# Mutating an antibody Fv against a Methanosarcina CpXC domain-containing protein

A histidine sits where a helix gives way to a strand in the target, a CpXC domain-containing protein from Methanosarcina, and both chains of the starting antibody Fv close around it. All structures and outcomes here are computed predictions, and none has been checked by experiment.

Target sequence: MNNTKSCEVRCTKCRNWFSSQLLQFEDEESFLHSIMYKNREPCPYCNAVVTYDKEIMRFVEKDGTGKVVKETRYLYDF

Starting Fv: VH: QVQLVESGGGVVQPGRSLRLSCAASGFTFSNSAMHWVRQAPGKGLEWVAVMSFNGRITDYVDSVKGRFTISRDNSKNTLYLQMNRLRAEDTAVYYCARTHGLKAPPDVKVINTTLYVWGQGTTVTVSS VL: DIQMTQSPSSLSASVGDRVTITCRASQGISKLLGWYQQKPGKAPKRLIYAASNLESGVPSRFSGSGSGTEFTLTISSVQPEDFVTYYCLQQLQLPLTFGGGTKVEIK

A model of the two together, with the target as the first chain:
């Protein structure tokens, strides 16, 4: 079964995770090794414009039901 | 199969210019940030420059700022390094390296730093 | 700029020895450190990415560990082809910076 991979941003207003419309990383490694210069996207749930760096992003794999089975974050504070 | 082939190296006098090329194949060049790394004879590796996938962001090691210009032509799958006002300390093997890909709109500001596939290198010798 | 201090600059070992190479970053870099191997006259080859992930096709005797500022590359039982030079690379920020290198020599 093929899992889906995506880059998600956490909305700073409603706290939902949403898929980035701007960034399609090839894999987890590409996500981890990217230098971001603050991008902006509207949250699809609450319409707040989110300004983000890797600290509020994650790279996820989801199964066919949409369940997160693997999550990668910038992990300096774990 | 991913391939990077550098060319344009040679022997030149100080103060002259050279233009290096890195011909890429086997991957989507326009999705990849590209880097130059050099190695002086008998010395370690030194990162030189990067250009983002869309060409909008560049950065350089301090010792070459104002003298070197990185550029790319995505229609030709080729990366370039224009080296002006060459100095003896620029003598090195110059490698290009690719990163993993990113798809994004043209005005997104991202640099990828994974140097996972390298070319064979081209040698630049700057001597009187 | 982030400075990488790699030690030792050279070491001698016999085939079968355990070899440990260390890199220290001048500031925290999370796990954003790569290890590269370079044979004389050849381009560097990546062994390990993100501090501990082994590149496909790299022998399992190679392993990496560390996070933050301290990182190690370990060769559990060094083989004849491993007597070459190794570099770490911090990949958190520009300019990217390599360690000074470690030449592994046969005793």
């Amino acid at each position: 079964m093929n899992n889906t991979k995506s880059c998600e941003v956490r909305c700073t207003k409603c706290r939902n995770w949403f898929s980035s419309q701007l960034l399609q990383f090839e894999d987890e490694e590409s996500f981890l090794h990217s230098i971001m210069y603050k991008n902006r996207e509207p949250c699809p749930y609450c319409n707040a414009v989110v300004t983000y760096d890797k600290e509020i992003m994650r790279f996820v794999e989801k199964d066919g039901t949409g369940k997160v089975v693997k999550e990668t974050r910038y992990l300096y504070d774990f | 199969q991913v391939q990077l082939v550098e060319s344009g190296g040679g022997v030149v006098q100080p103060g002259r210019s050279l233009r290096l090329s890195c011909a890429a194949s086997g991957f989507t060049f326009s999705n990849s940030a590209m880097h130059w790394v050099r190695q002086a004879p008998g010395k370690g590796l030194e990162w030189v420059a990067v250009m983002s996938f869309n060409g909008r962001i560049t950065d350089y090691v301090d010792s070459v700022k104002g003298r070197f210009t990185i550029s790319r032509d995505n229609s030709k799958n080729t990366l370039y390094l224009q080296m002006n006002r060459l100095r003896a300390e620029d003598t090195a093997v110059y490698y290009c390296a690719r990163t993993h890909g990113l798809k994004a709109p043209p005005d997104v500001k991202v640099i990828n730093t994974t140097l996972y596939v390298w070319g064979q290198g081209t040698t630049v010798t700057v001597s009187s | 700029d982030i400075q990488m201090t790699q030690s030792p600059s050279s070491l001698s070992a016999s085939v079968g020895d355990r070899v440990t190479i260390t890199c220290r970053a001048s500031q925290g870099i999370s796990k954003l450190l790569g290890w590269y191997q370079q044979k004389p006259g050849k381009a560097p080859k990546r062994l390990i990415y993100a501090a501990s992930n082994l590149e496909s096709g790299v022998p399992s005797r190679f392993s990496g560990s560390g996070s933050g500022t301290e990182f190690t590359l370990t060769i559990s039982s060094v083989q004849p082809e491993d007597f070459v030079t190794y570099y770490c690379l911090q990949q958190l920020q520009l300019p990217l910076t390599f360690g000074g290198g470690t030449k592994v020599e046969i005793k």

Binder residues carry H: for the heavy chain or L: for the light chain, and residues without a prefix belong to the target. Numbering runs sequentially along each chain, without an antibody scheme.

CDR-H3 supplies most of the starting interface. H:G101 and H:K103 pair backbone to backbone with target loop residues E26 and Q24, while H:K109, H:I111 and H:T113 do the same with Y37, I35 and the histidine, H33. The light chain adds packing around H33 and a salt bridge from H:R46 to E29. Each variant is built on the best design so far, the incumbent, and compared with it.

## H:T113V

For the H:T113V variant, predicted affinity relative to the starting design stays about level. The threonine hydrogen-bonds to the backbone of target H33 and lies against I35. Valine lacks the hydroxyl but keeps the main-chain pairing and packs against both residues. Meanwhile, H:N112 picks up a hydrogen bond to the H33 backbone and H:V108 meets L22, so losses and gains plausibly cancel. The starting design remains the incumbent.

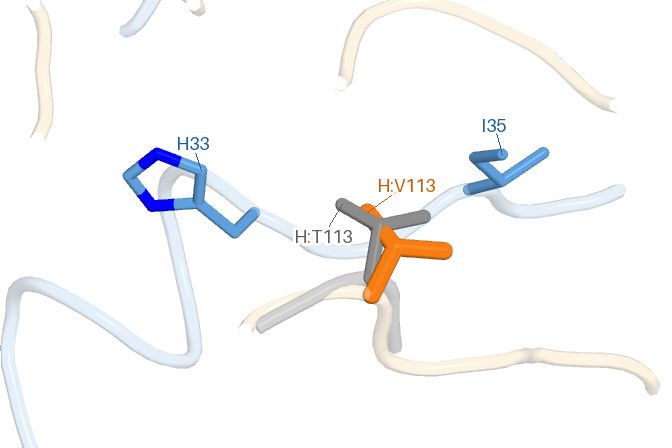
H:T113V beside target H33 and I35, with the old side chain in gray, the new one in orange and target residues in blue. In every panel, a dashed line is a polar contact in that particular model; a bond that most other predictions lack is treated as absent in the text.

## H:L102F and H:I111R

The variant with H:L102F and H:I111R is predicted to bind the target far worse. In the incumbent, H:L102 rests against the hydrophobic L23 and F25, and H:I111 pairs with the backbone of I35. The variant cannot be placed reliably, so its contacts are unknown. A long, charged arginine may disturb the strand pairing, but the two mutations are not separated. Neither is kept.

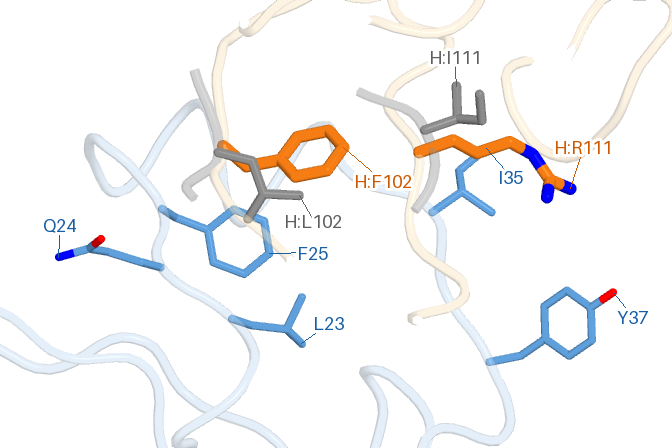
H:I111R and H:L102F with target L23, Q24, F25, I35 and Y37.

## H:N112V, H:T113V and H:Y116R

It seems from the prediction that H:N112V, H:T113V and H:Y116R, placed together in the incumbent, favor binding. H:N112 hydrogen-bonds to S30 and S34, and its valine replacement trades those bonds for packing against S30. H:V113 again lies against H33 and I35. H:Y116 has no lasting target contact, whereas arginine there forms a salt bridge with E26. Packing also appears between H:H100 and E26 and between H:V110 and F25.

Since H:T113V alone is neutral, the gain probably involves the nonpolar side chain at H:112, the new charge pair, or both. All three mutations enter the new incumbent.

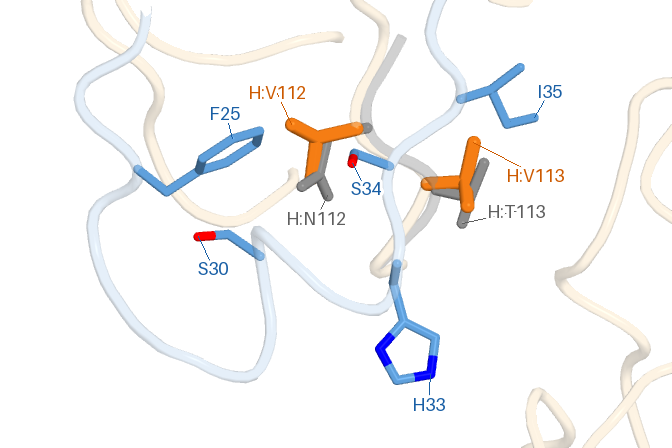
H:N112V and H:T113V with target F25, S30, H33, S34 and I35.

## H:V110Y

Following H:V110Y, computed affinity decreases sharply from that of the incumbent. H:V110 nestles among L23, F25 and M36, a hydrophobic patch joining the target's loop and strand. With tyrosine, no dependable binding arrangement emerges. The likely reason is that a large ring with a polar tip cannot fit a space suited to valine. The mutation is dropped.

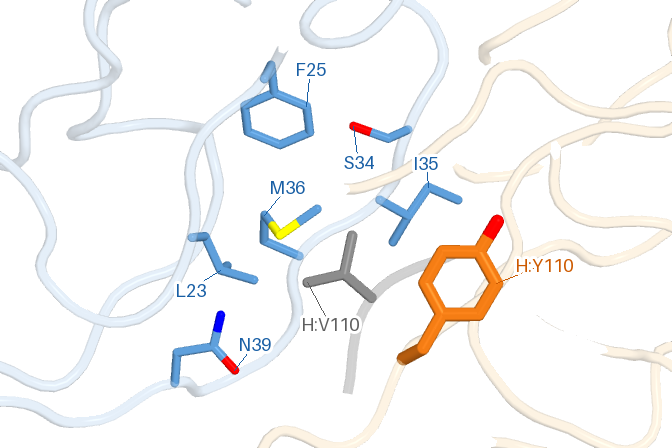
H:V110Y with target L23, F25, S34, I35, M36 and N39.

## H:A104V and H:I111V

For H:A104V with H:I111V, the model indicates impaired binding. Position H:104 only grazes L22 and L23 with either side chain, and H:111 retains its backbone bond to I35. Elsewhere, H:H100 loses its packing against E26 while L:Y49 gains contact with H33. These small shifts do not clearly explain the decline or assign it to either mutation. The incumbent stands.

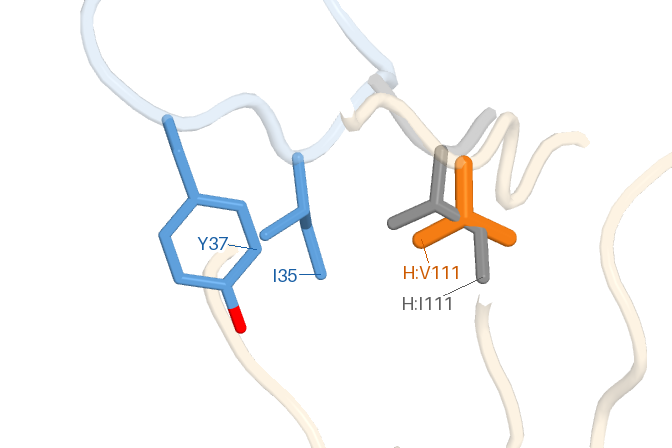
H:I111V with target I35 and Y37.

## H:K109N

With H:K109N, predicted affinity relative to the incumbent falls. Lysine and asparagine both pair with the backbone of Y37 and pack against that residue, although the shorter asparagine may offer its ring less surface. The variant also brings L:E55 close to target E29, a potentially repulsive meeting of negative charges. Neither explanation is certain, and the mutation is discarded.

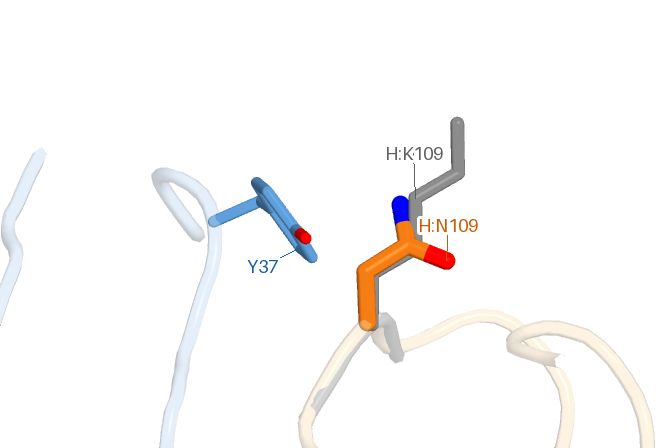
H:K109N with target Y37.

## H:I111N, L:L32Y and L:A50D

The variant carrying H:I111N, L:L32Y and L:A50D is expected to bind much worse. Beforehand, H:I111 pairs with I35, L:L32 in CDR-L1 packs against H33 and Y74, and L:A50 in CDR-L2 just brushes H33. The mutated Fv finds no trustworthy position on the target. Asparagine may support the extended strand poorly, and extra bulk or charge near H33 could also interfere. None of the three is carried forward.

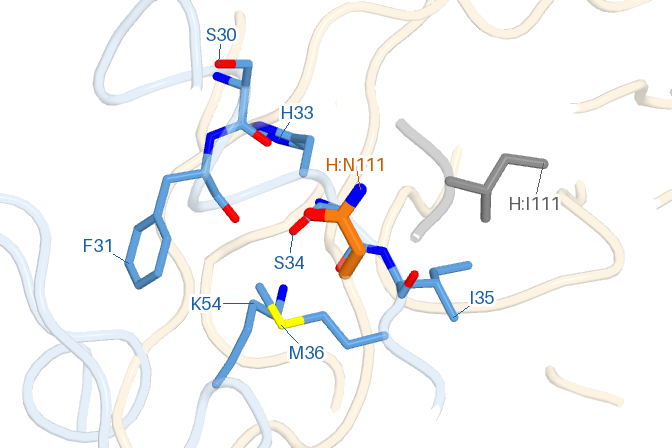
H:I111N, laid onto the earlier design's pose, with target S30, F31, H33, S34, I35, M36 and K54.

## H:G101R and H:V113H

Placed in the incumbent, H:G101R and H:V113H appear strongly unfavorable to modelled binding. Both original residues make main-chain hydrogen bonds, H:G101 with E26 and H:V113 with H33. The variant's complex is too uncertain to read contacts from. Glycine may permit a close approach that arginine blocks, and histidine may crowd H33 and I35, so either could be responsible. The incumbent is unchanged.

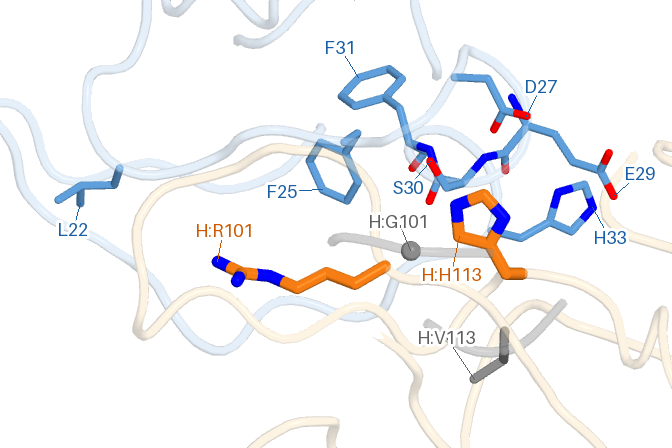
H:V113H and H:G101R, laid onto the earlier design's pose, with target L22, F25, D27, E29, S30, F31 and H33.

## H:L102Y and H:K109H

After H:L102Y and H:K109H, predicted affinity increases over the incumbent's. Leucine at H:102 touches L23 and F25, while tyrosine packs against F25 alone. Histidine at H:109 preserves both the backbone bond and the packing with Y37. H:V112 gains contact with F25, and H:I57 in CDR-H2 loses contact with Y37.

Each mutation sets a ring against a target aromatic residue, which may improve packing, though their separate contributions are unknown. Both join the incumbent.

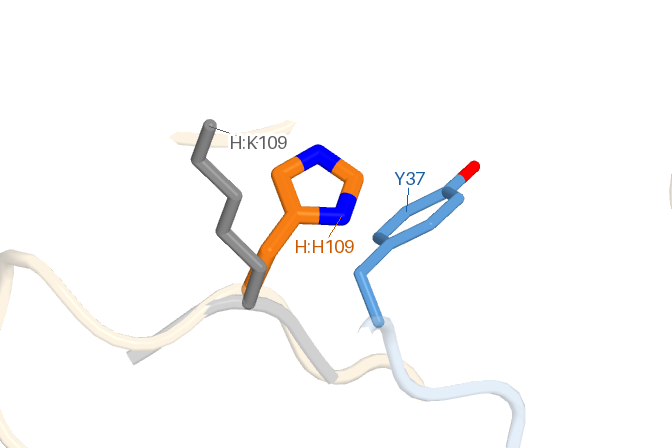
H:K109H with target Y37.

## H:R98H, H:K103T and H:T114K

The prediction for H:R98H, H:K103T and H:T114K is severely impaired binding. H:98 loses its faint contact with E26, and H:103 keeps its backbone bond to Q24. Lysine at H:114 retains threonine's packing against E29 and H33, adding salt bridges to D27 and E29 and a hydrogen bond to S30. H:H100 also gains a backbone bond to S30, and H:V112 meets S34.

However, E26 loses its packing with H:H100 and a hydrogen bond from the H:G101 backbone. A loosened hold on this loop may outweigh the new salt bridges, but the contacts do not account well for so large a drop. The set is rejected.

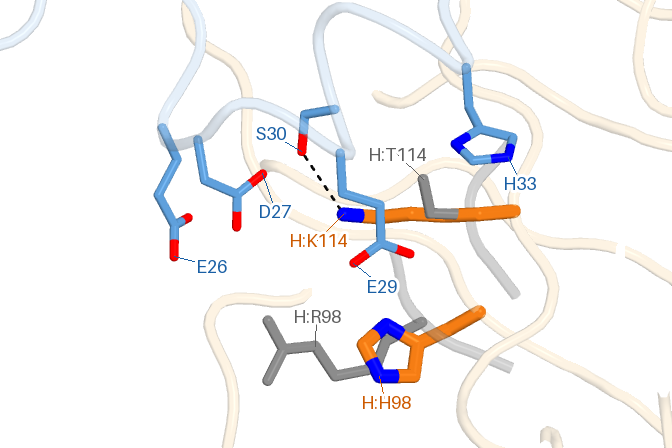
H:T114K and H:R98H with target E26, D27, E29, S30 and H33.

## H:I111L

For the H:I111L variant, computed affinity falls below the incumbent's. The backbone bond to I35 persists, so the contacts leave the result unexplained. One possibility is that isoleucine's combination of bulk and branching next to the backbone holds this stretch of CDR-H3 in a strand-like shape better than leucine does. H:I111 stays.

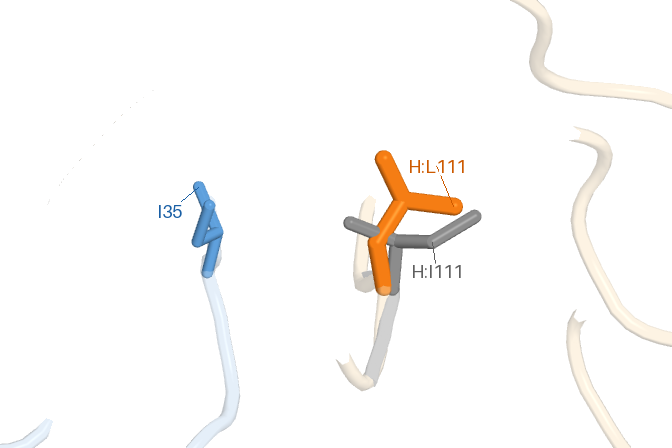
H:I111L with target I35.

## H:R98S, H:V113G and L:S30A

The variant combining H:R98S, H:V113G and L:S30A is predicted to bind far worse. Glycine at H:113 keeps the backbone bond to H33 but gives up valine's packing against H33 and I35. H:98 no longer skims E26, and L:30 in CDR-L1 keeps Y74 but loses F78. H:H100 exchanges packing against E26 for a hydrogen bond to D27.

Lost packing and added flexibility at H:113 are a plausible cause, though removing H:R98 could matter too. The incumbent is retained.

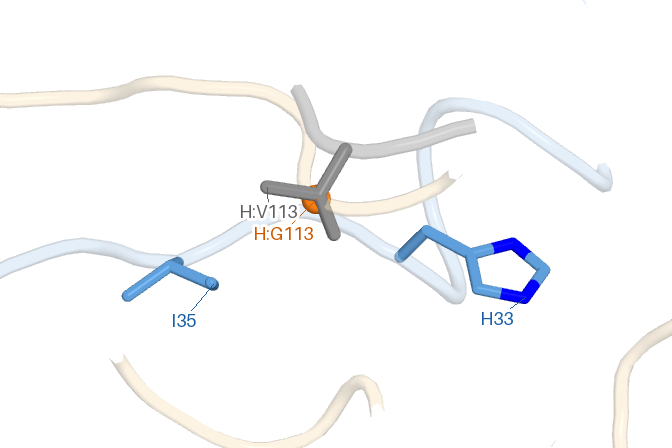
H:V113G with target H33 and I35.

## H:V110R and H:I111L

In the model, adding H:V110R and H:I111L to the incumbent seems highly unfavorable to binding. Arginine still reaches F25 and M36 but loses valine's contact with L23, while H:L111 keeps the bond to I35. The Fv shifts on the target, and L:S30 and L:L32 both leave Y74.

H:I111L is already unfavorable alone. The larger loss here suggests an added cost for pushing a long, charged side chain into the hydrophobic patch. Both mutations are dropped.

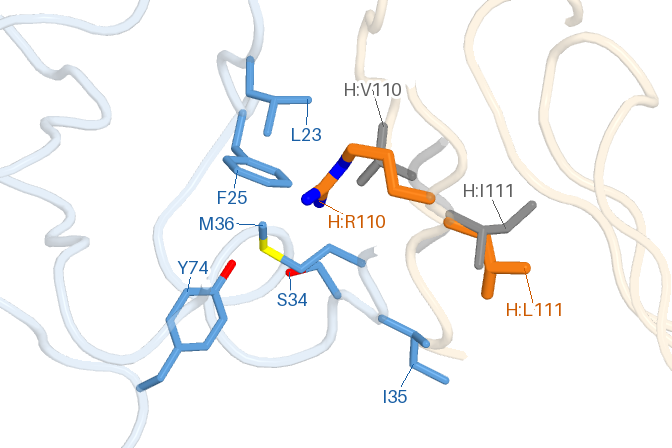
H:V110R and H:I111L with target L23, F25, S34, I35, M36 and Y74.

## H:H100F and L:L32I

Following H:H100F and L:L32I, expected affinity decreases greatly, with the incumbent as reference. H:H100 lies against E26, E29 and S30, whereas phenylalanine there contacts only D27. Isoleucine at L:32 keeps Y74 but loses target L32 and H33. Both positions thus let go of the target helix. A nonpolar ring may suit this acidic surface less well than histidine, but the light-chain loss could contribute as much. Neither mutation is kept.

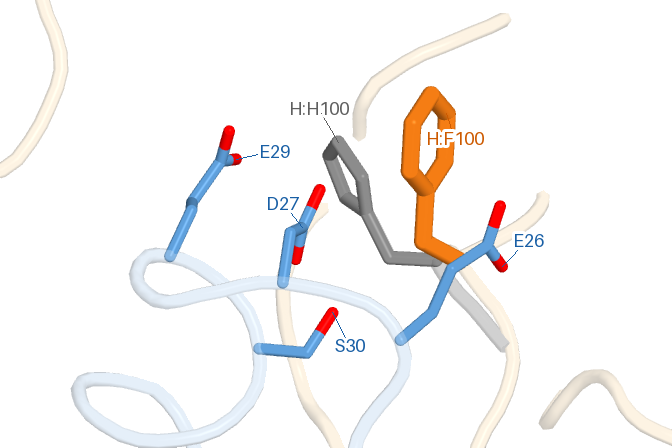
H:H100F with target E26, D27, E29 and S30.

## L:K31N

For L:K31N, the model returns essentially unaltered binding. This CDR-L1 lysine makes only a glancing contact with D77, and asparagine makes no consistent contact at all. Opposite charges that meet so loosely at the rim probably contribute little. The incumbent keeps its lysine.

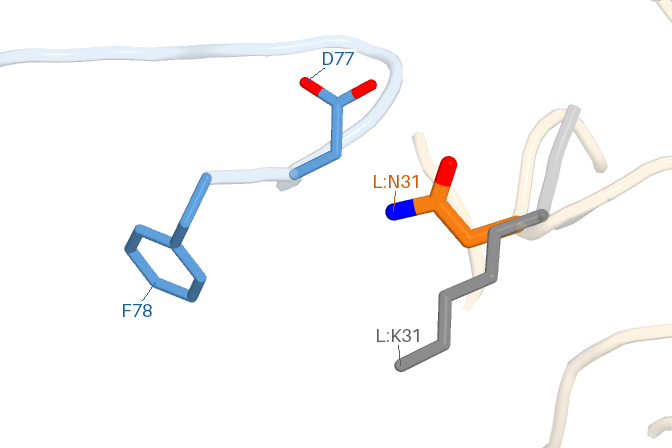
L:K31N with target D77 and F78.

## H:T114N

For the H:T114N variant, predicted affinity relative to the incumbent rises. Asparagine preserves threonine's packing against E29 and H33 and adds a hydrogen bond to E29. Around it, H:H100 trades packing against E26 for a hydrogen bond to D27, the H:G101 backbone bonds to S30, and H:V112 meets S34. A compact, neutral amide seems able to engage the glutamate while leaving the nearby backbone pairing intact. The mutation is carried forward.

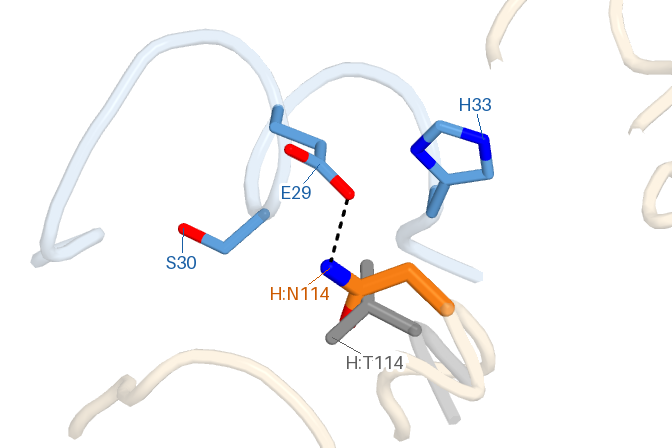
H:T114N with target E29, S30 and H33.

## The resulting design

The best design overall carries H:L102Y, H:K109H, H:N112V, H:T113V, H:T114N and H:Y116R, all in CDR-H3, with the light chain unchanged. It is predicted to bind far better than the starting Fv, and its interface is modelled with confidence.

Final Fv: VH: QVQLVESGGGVVQPGRSLRLSCAASGFTFSNSAMHWVRQAPGKGLEWVAVMSFNGRITDYVDSVKGRFTISRDNSKNTLYLQMNRLRAEDTAVYYCARTHGYKAPPDVHVIVVNLRVWGQGTTVTVSS VL: DIQMTQSPSSLSASVGDRVTITCRASQGISKLLGWYQQKPGKAPKRLIYAASNLESGVPSRFSGSGSGTEFTLTISSVQPEDFVTYYCLQQLQLPLTFGGGTKVEIK

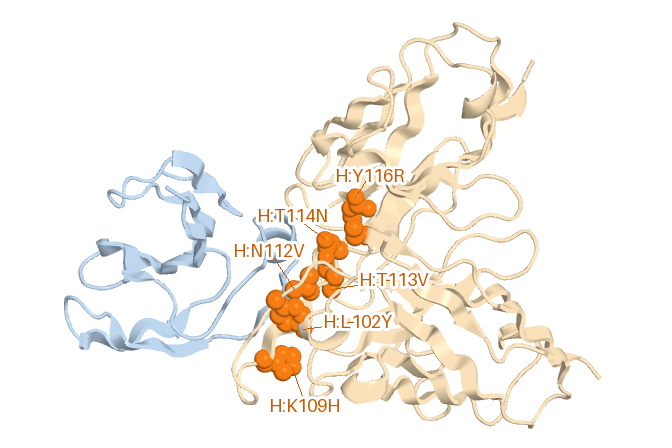
The whole final complex, with the target in pale blue, the binder in pale orange and side chains that differ from the start as orange spheres.

## What this target wants from a binder

The predictions favor a CDR-H3 that pairs its backbone with two stretches of the target: H:101 and H:103 with E26 and Q24, and H:109, H:111 and H:113 with Y37, I35 and H33. Along the second stretch they favor compact, branched, nonpolar side chains. Valine at H:110 fits the patch of L23, F25 and M36, and every variant that replaces isoleucine at H:111 fares worse. Valine at H:112 belongs to an improving combination, and H:113 accepts threonine or valine. Tyrosine at H:102 and histidine at H:109, facing F25 and Y37, are favored as a pair.

Around the acidic E26, D27 and E29, the favored design has histidine at H:100, glycine at H:101 and asparagine at H:114, with L:R46 supplying a salt bridge. Arginine at H:116 also arrives in an improving combination, although its bridge to E26 is not among the final contacts. In the light chain, L:Y49 and L:Q91 cover H33, while L:S30 and L:L32 reach Y74.

The predictions argue against bulky or charged residues at H:110, even conservative changes at H:111, and asparagine at H:109. Replacing H:R98, H:H100, H:G101 or L:L32 also looks risky, as do glycine or histidine at H:113 and lysine at H:114, though that evidence comes only from combined mutations. Extra salt bridges do not by themselves ensure better predicted binding, and preserving the backbone pairing and close packing appears to come first.